Researcher: The target is a DUF2017 family protein.

Target sequence: MASVLKRRGRIQVRLDEPERTAILDILERLRAHLSRALATTPRAYEDDTKQAEYDRWVRPEIERGYEADLDVIRDALRSGDELLVLTEVQVFAWLRAFNQLRLAAGSLLGITEDGWETAATDELRAQPEFGMLMALGWLQEELVAALES

Starting binder sequence: MKGLSKEDKERMVELLEDMIENADELYYNITGGKKKRFYTDSTWEILVSFLVKFLKNLIKRVKA

Predicted starting complex, target first:
């Protein structure tokens, strides 16, 4: 059973082999969609001039950083260790990557409104991306809680 | 960055500073309005702080 806690000032993530494999599978499935999702990222600004400057100067840098964040997670999960002791920088990389993956999953599911979790139809709940979104969301919140402990 | 005129760098820094001043709204927009129920307040604040830190570092790179 996956767990996240802070011990001796360091955040520890325990994932057994099936859990590490499942998370790696989630990363690879959503990564393939993520490139498309990033290319269609919602507008930062209504003003076309500001939007063009954002697209020119900021969005490429955000996208470049994302791949590095995924590598941090892949390296940890492929280490073979069940107990992962993360530095704060590594936790931040996990949080940023999970956020982008959750946005990608939400896009695939067509989620557009607040309250989606309680309003989800049986058809939506049956989609693999729904389970991925929920799993990543749970782990993200456990990491945040651990940072705050 | 490389190849940018002084005027382009100054305009870029002004844009980035405006983004920092409005980081909460900027992040709300780029997530497609997924603030409530998609994130706890704590998670939201941390993600916005990541954006602010990123923008400040980008300003440093532009000025270097």
């Amino acid at each position: 059973m996956a767990s996240v806690l802070k011990r001796r000032g360091r955040i520890q993530v325990r994932l057994d082999e099936p859990e590490r494999t499942a998370i790696l599978d989630i990363l690879e499935r959503l990564r393939a969609h993520l490139s498309r999702a990033l290319a269609t990222t919602p507008r930062a600004y209504e003003d076309d001039t500001k939007q063009a400057e954002y697209d020119r100067w900021v969005r490429p840098e955000i996208e470049r950083g994302y791949e590095a964040d995924l590598d941090v997670i892949r390296d940890a999960l492929r280490s073979g260790d069940e107990l992962l002791v993360l530095t704060e920088v590594q936790v931040f990389a996990w949080l940023r990557a999970f956020n982008q993956l959750r946005l990608a999953a939400g896009s695939l599911l067509g989620i557009t409104e607040d309250g989606w979790e309680t309003a989800a139809t049986d058809e939506l709940r049956a989609q693999p991306e729904f389970g991925m979104l929920m799993a990543l969301g749970w782990l993200q919140e456990e990491l945040v809680a651990a940072l705050e402990s | 960055m490389k190849g940018l005129s002084k005027e382009d760098k100054e305009r870029m820094v002004e844009l980035l500073e405006d983004m920092i001043e409005n980081a909460d709204e900027l992040y709300y927009n780029i997530t497609g309005g997924k603030k409530k129920r998609f994130y706890t307040d704590s998670t939201w604040e941390i993600l916005v702080s990541f954006l602010v830190k990123f923008l400040k570092n980008l300003i440093k790179r532009v000025k270097a």

Modeller: Every structure and binding effect discussed here is computed rather than measured.

Researcher: The first trial is F50Y. Binder Phe50, in helix 3, packs against the target's Phe92, Leu95 and Arg96. What does adding a hydroxyl do?

Modeller: Predicted binding is about the same, so the starting sequence remains the working design. Tyrosine hydrogen-bonds to target Arg96 and keeps Phe92, but loses Leu95. The gain and loss may cancel.

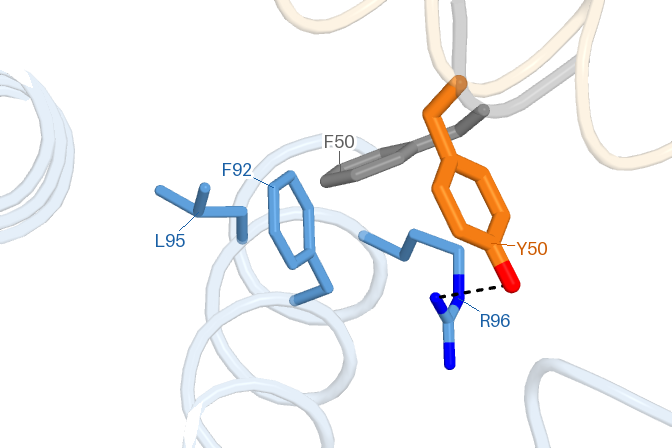
F50Y, with the old side chain gray, the new one orange, and target Phe92, Leu95 and Arg96 blue. Here and below, any dashes link polar atoms that lie close in one sampled model; the text counts only contacts that most of the models share.

Researcher: S42L replaces a helix 3 serine that hydrogen-bonds to target Glu148. How does leucine fare?

Modeller: It is expected to hurt, and serine stays. The variant cannot be placed reliably on the target, so its contacts are unknown. A larger, nonpolar side chain may be a poor neighbour for that carboxylate.

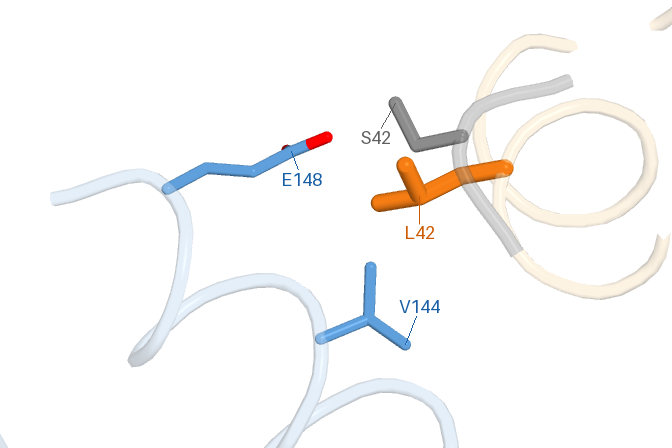
S42L laid onto the earlier design's pose, beside target Val144 and Glu148.

Researcher: In helix 2, binder Arg37 rests against target Asp114. What about R37V?

Modeller: That is expected to enhance affinity, and it enters the working design. Valine lies against target Glu113 and makes a backbone hydrogen bond to target Trp116, while binder Phe38 gains contact with target Ile111. The shorter side chain probably lets this stretch settle closer to the target.

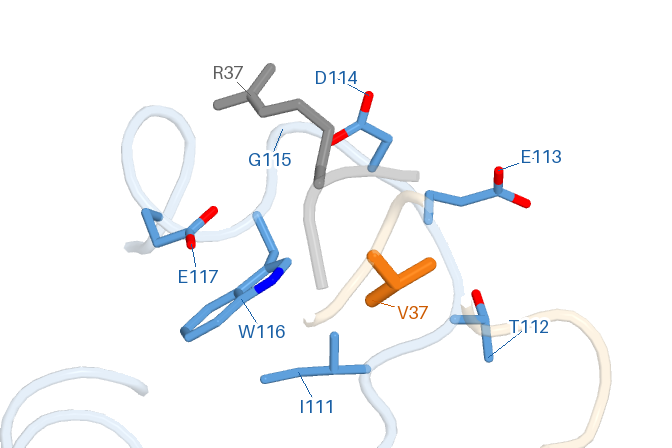
R37V beside the target segment from Ile111 to Glu117.

Researcher: V37P then changes that valine, with its contact to target Glu113 and backbone bond to Trp116. What happens?

Modeller: Predicted binding is much weaker, so valine is kept. Proline touches target Asp114 and Trp116, but the hydrogen bond is gone. Proline has no amide hydrogen and restricts the backbone, either of which could explain the loss.

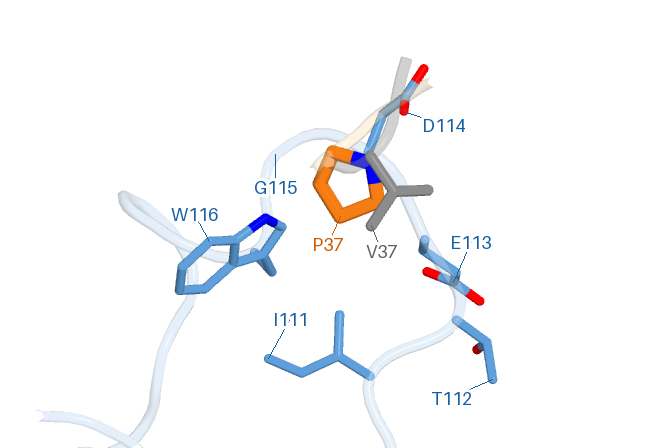
V37P with target Glu113, Asp114, Trp116 and their neighbours.

Researcher: Binder Tyr39, in the loop before helix 3, both packs against and hydrogen-bonds to target Asn99. How does Y39S compare?

Modeller: It is strongly disfavored by the calculation and is dropped. Serine only grazes target Asn99. It still has a hydroxyl, but presumably lacks the reach and packing surface that the ring provides.

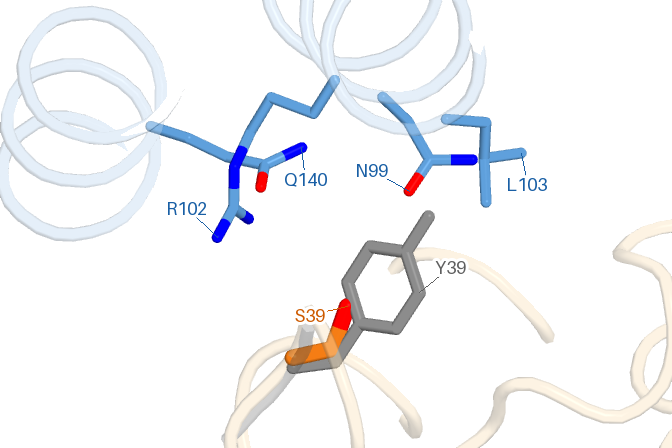
Y39S with target Asn99, Arg102, Leu103 and Gln140.

Researcher: In helix 1, binder Ile30 sits against target Ala44. What is the prediction for I30Y?

Modeller: It is expected to reduce affinity sharply, so isoleucine remains. No dependable pose emerges, leaving no contacts to explain the result. One possibility is that an aromatic ring is too bulky here.

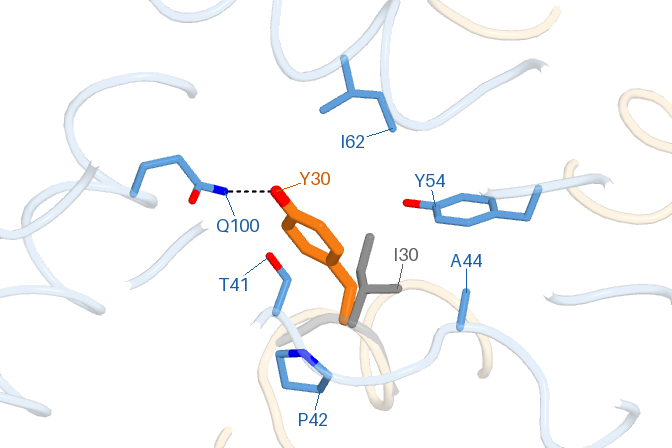
I30Y with target residues including Pro42, Ala44, Tyr54 and Ile62.

Researcher: Binder Asp18, also in helix 1, forms a salt bridge with target Lys50. What does D18L do?

Modeller: Predicted binding is weaker, and aspartate stays. Leucine finds no lasting partner, and binder Leu58 loses contact with target Glu61. The likely cost is giving up a charge pair with no packing in return.

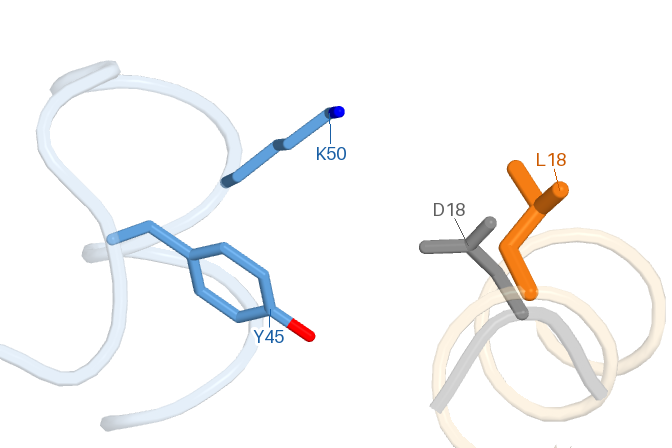
D18L near target Tyr45 and Lys50.

Researcher: F50A returns to binder Phe50, which in the working design touches target Phe92 and Leu95. How does alanine do?

Modeller: It is expected to help, and is carried forward alongside Val37. Alanine still touches target Phe92, and binder Ile46 now reaches it too, although binder Met19 loses target Tyr45. Removing the ring may let helix 3 sit more comfortably against the target.

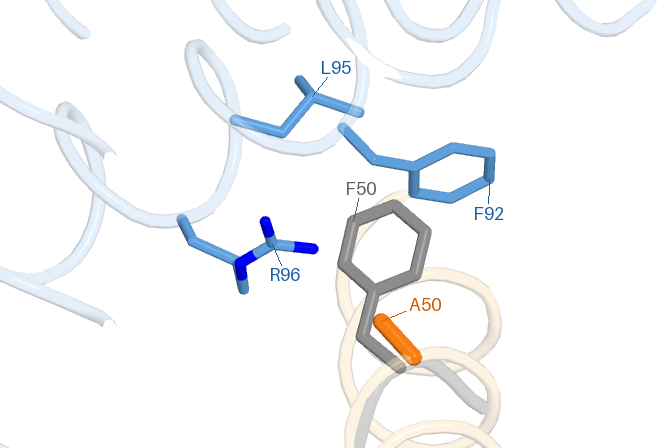
F50A with target Phe92, Leu95 and Arg96.

Researcher: I30F and F54K come together. Binder Ile30 touches target Ala44, and binder Phe54, in helix 3, lies against target Glu61 and Ile62. What is the result?

Modeller: The pair is expected to hurt badly, and neither is kept. Binder Phe30 contacts target Tyr54 and Ile62 instead of Ala44, while binder Lys54 sits near the positive target Arg96. Binder Thr31 and Lys34 lose target Leu103, though binder Lys53 gains a salt bridge to target Glu88. Crowding and charge repulsion are both plausible, but their effects cannot be separated.

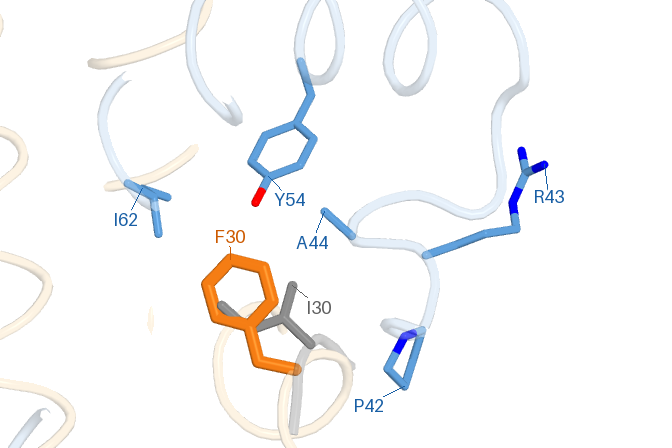
I30F with target Ala44, Tyr54, Ile62 and nearby residues.

Researcher: What about G32M with T43K? Binder Gly32, in a loop, brushes target Pro42. Binder Thr43, in helix 3, touches target Gln140 and Val144 and hydrogen-bonds to Glu141.

Modeller: Predicted binding is far weaker, so both are set aside. Methionine packs against target Pro42 and lysine forms a salt bridge with target Glu141, but binder Thr40 loses its packing and hydrogen bond to that glutamate. Lysine may displace an existing polar network, though methionine could also contribute.

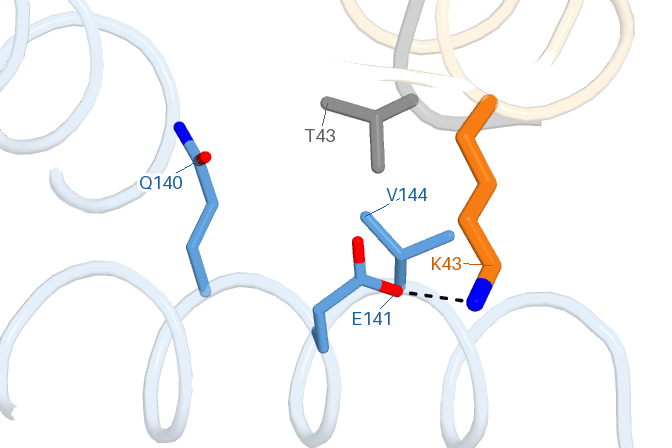
T43K with target Gln140, Glu141 and Val144.

Researcher: S42T revisits binder Ser42 and its hydrogen bond to target Glu148. How does threonine compare?

Modeller: Predicted binding is essentially unchanged, and serine stays. Threonine packs against target Val144 and Glu148 without that bond. Taken with the leucine result, this suggests that being small and polar matters more here than the particular hydrogen bond.

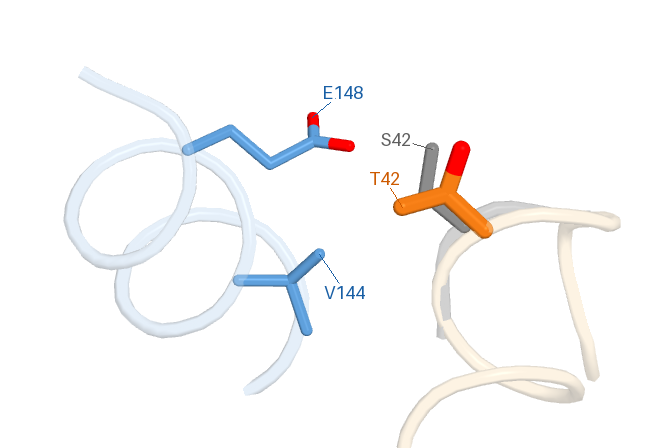
S42T beside target Val144 and Glu148.

Researcher: L15P is paired with Y39I. Binder Leu15, in helix 1, contacts target Tyr45 and Glu53, and binder Tyr39 has its hydrogen bond and packing with target Asn99. What follows?

Modeller: The combination is heavily disfavored by the calculation and is discarded. Its placement on the target is uncertain. Proline could disrupt helix 1, and isoleucine has no side-chain group for hydrogen bonding, so either or both may be responsible.

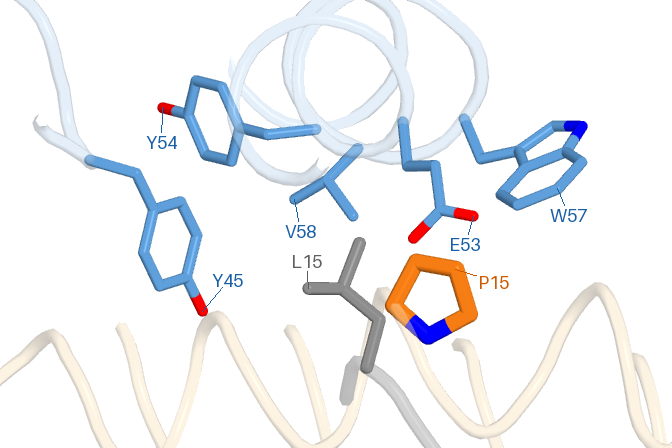
L15P laid onto the earlier design's pose, with target Tyr45, Glu53, Tyr54, Trp57 and Val58.

Researcher: L15N changes the same leucine, this time with F38P. Binder Phe38, in helix 2, nestles among target Arg102, Leu103, Ile111, Trp116 and Leu133, with a backbone hydrogen bond to Arg102. How does this pair do?

Modeller: It is expected to reduce affinity greatly and is not adopted. The binder takes a different pose, with its Asn15 against target Phe92 and its Pro38 making no consistent contact. Removing two hydrophobic anchors at once probably undermines the original arrangement.

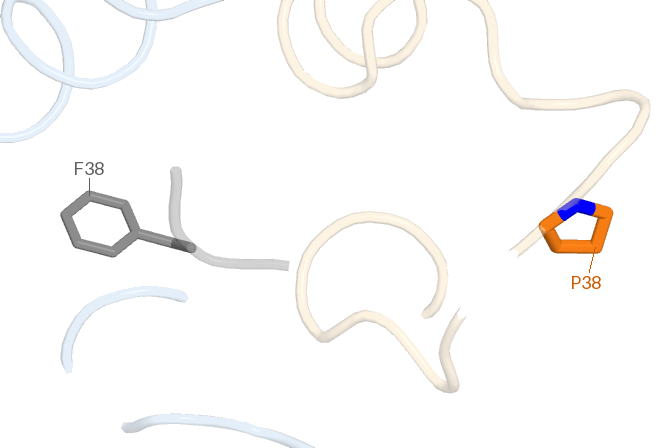
F38P with the old binder laid onto the new pose and no target residue close enough to draw.

Researcher: Binder Asp8, early in helix 1, lies against target Trp57. What does D8F bring?

Modeller: Much weaker predicted binding, so aspartate is retained. An aromatic ring beside tryptophan might seem attractive, but the variant has no reliable pose, and the cause remains unclear.

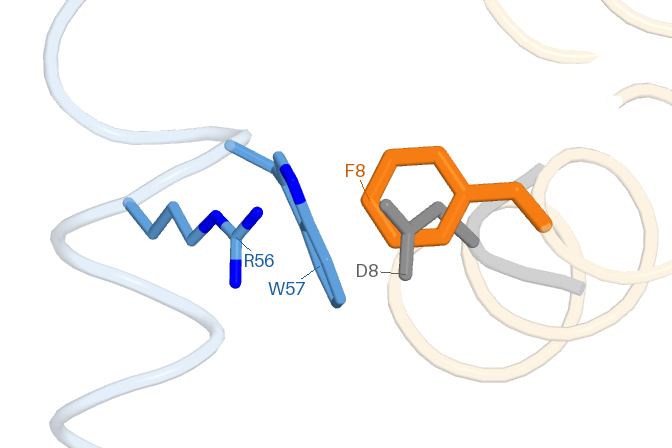
D8F laid onto the earlier design's pose, near target Arg56 and Trp57.

Researcher: Next are M12F and T40H. Binder Met12, in helix 1, also touches target Trp57, while the binder's loop residue Thr40 packs against and hydrogen-bonds to target Glu141. How do they fare?

Modeller: Together they are expected to hurt, and the working design stands. Phenylalanine keeps the contact with target Trp57, but histidine hardly reaches target Glu141. Binder Lys53 gains a salt bridge to target Glu88. The lost hydrogen bond is a plausible cause, although neither substitution is tested alone.

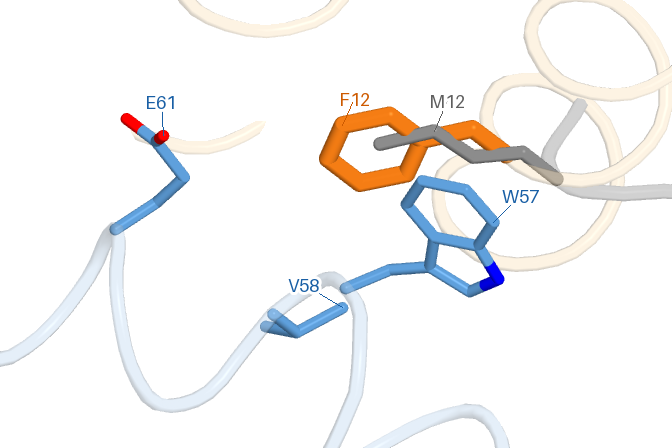
M12F with target Trp57, Val58 and Glu61.

Researcher: L26I comes with A50Q. Binder Leu26, in helix 1, rests on target Ala44 and Tyr45, and binder Ala50 touches target Phe92. What is predicted?

Modeller: Predicted binding is much stronger, and both join the working design. Isoleucine keeps leucine's partners, while glutamine retains target Phe92 and adds packing and a hydrogen bond with target Arg96. Binder Met19 regains target Tyr45, and binder Leu47 trades target Leu95 for Arg96. Tyrosine at position 50 also bonds to that arginine without a net gain, so glutamine may offer the bond without a rigid ring's bulk. Isoleucine may also improve the fit of helix 1, and the credit belongs to the pair.

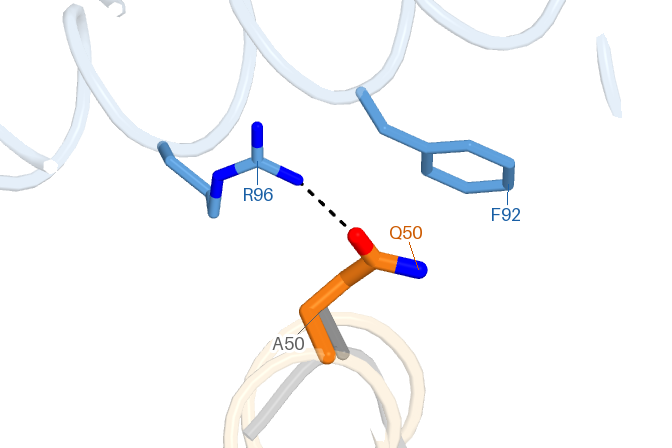
A50Q with target Phe92 and Arg96.

Researcher: Binder Lys36, in helix 2, makes only glancing contact with target Asp114. What about K36Y?

Modeller: The calculation is about neutral, and lysine stays. Tyrosine likewise only skims target Asp114, which suggests that this side chain contributes little to the interface.

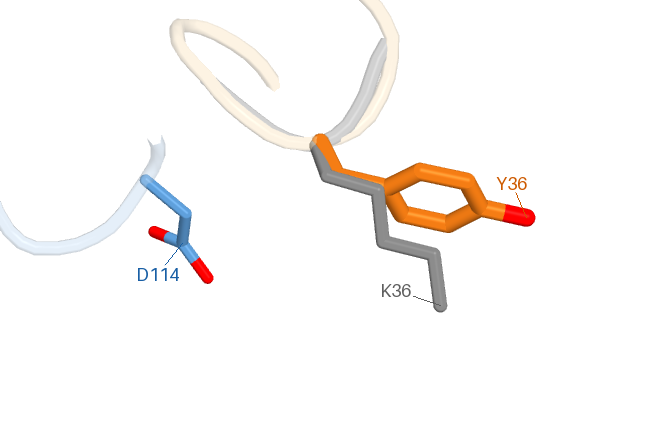
K36Y near target Asp114.

Researcher: D8A is combined with L55E. Binder Asp8 contacts target Trp57, and binder Leu55, in helix 3, just brushes target Val58. What is the effect?

Modeller: They are expected to reduce affinity substantially, so neither is kept. Alanine scarcely meets target Trp57, and glutamate has no stable target partner. Some contacts appear elsewhere, but binder Arg11, Leu15 and Leu47 lose their packing with target Trp57, Tyr54 and Arg96, respectively. Less cover for the tryptophan and a new charge near nonpolar side chains could both matter.

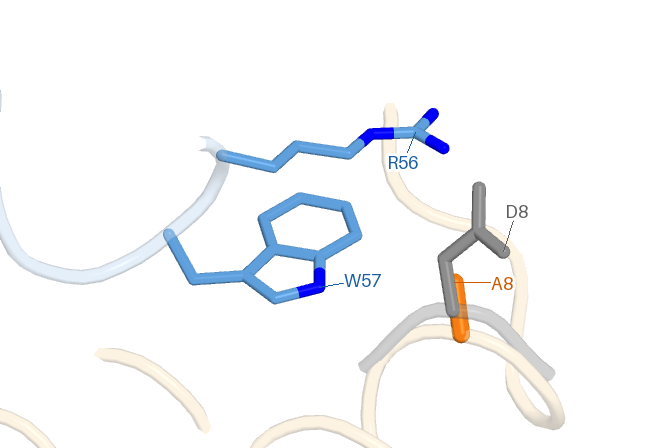
D8A beside target Arg56 and Trp57.

Researcher: Binder Asn29, in helix 1, touches target Ala44 and hydrogen-bonds to its backbone. How does N29V do?

Modeller: It is disfavored by the calculation, and asparagine remains. Valine preserves the contact with target Ala44, but its side chain cannot form the hydrogen bond, which probably accounts for the difference.

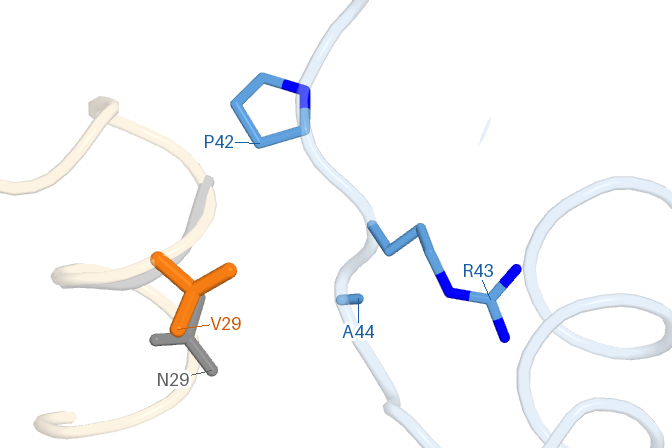
N29V with target Pro42, Arg43 and Ala44.

Researcher: Which design comes out best overall?

Modeller: The one carrying L26I, R37V and F50Q relative to the start. Its predicted binding is much stronger than the starting design's, and its interface is modelled with confidence.

Final binder sequence: MKGLSKEDKERMVELLEDMIENADEIYYNITGGKKKVFYTDSTWEILVSQLVKFLKNLIKRVKA

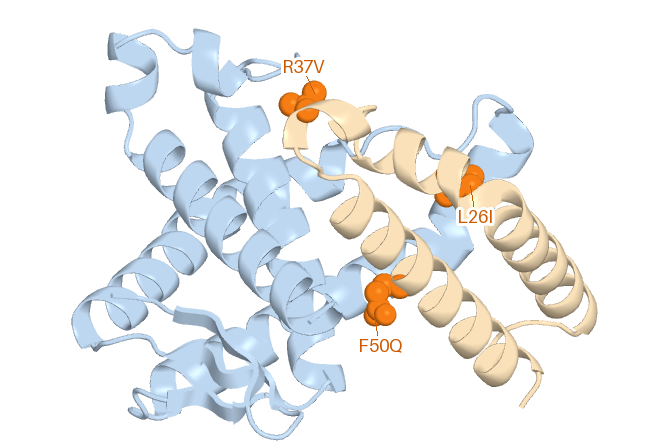
The whole final complex, with the target pale blue, the binder pale orange, and side chains that differ from the start as orange spheres.

Researcher: What does this target want from a binder?

Modeller: Along binder helix 1, the predictions favor nonpolar packing supported by specific polar contacts. Binder Met12, Leu15 and Met19 cover the target surface around Tyr45, Tyr54 and Trp57, and aliphatic side chains at binder positions 26 and 30 meet target Ala44. Aspartate is favored at binder position 8, beside target Trp57, and at 18, opposite target Lys50, with binder Asn29 bonding to the target backbone.

In the middle of the binder, they favor Val37 with its backbone bond to target Trp116, Phe38 in a largely hydrophobic pocket, Tyr39 reaching target Asn99, and threonines at 40 and 43 bonding to target Glu141. In helix 3, position 42 suits a small polar residue, and position 50 does better without a ring, the best design pairing glutamine there with Ile26.

The predictions argue against proline at binder position 37, aromatics at 8 and 30, shortening Tyr39 to serine, and nonpolar replacements at 18 and 29. Prolines at binder positions 15 and 38, histidine at 40, and new charges at 43, 54 and 55 also look risky, though that evidence comes only from paired substitutions.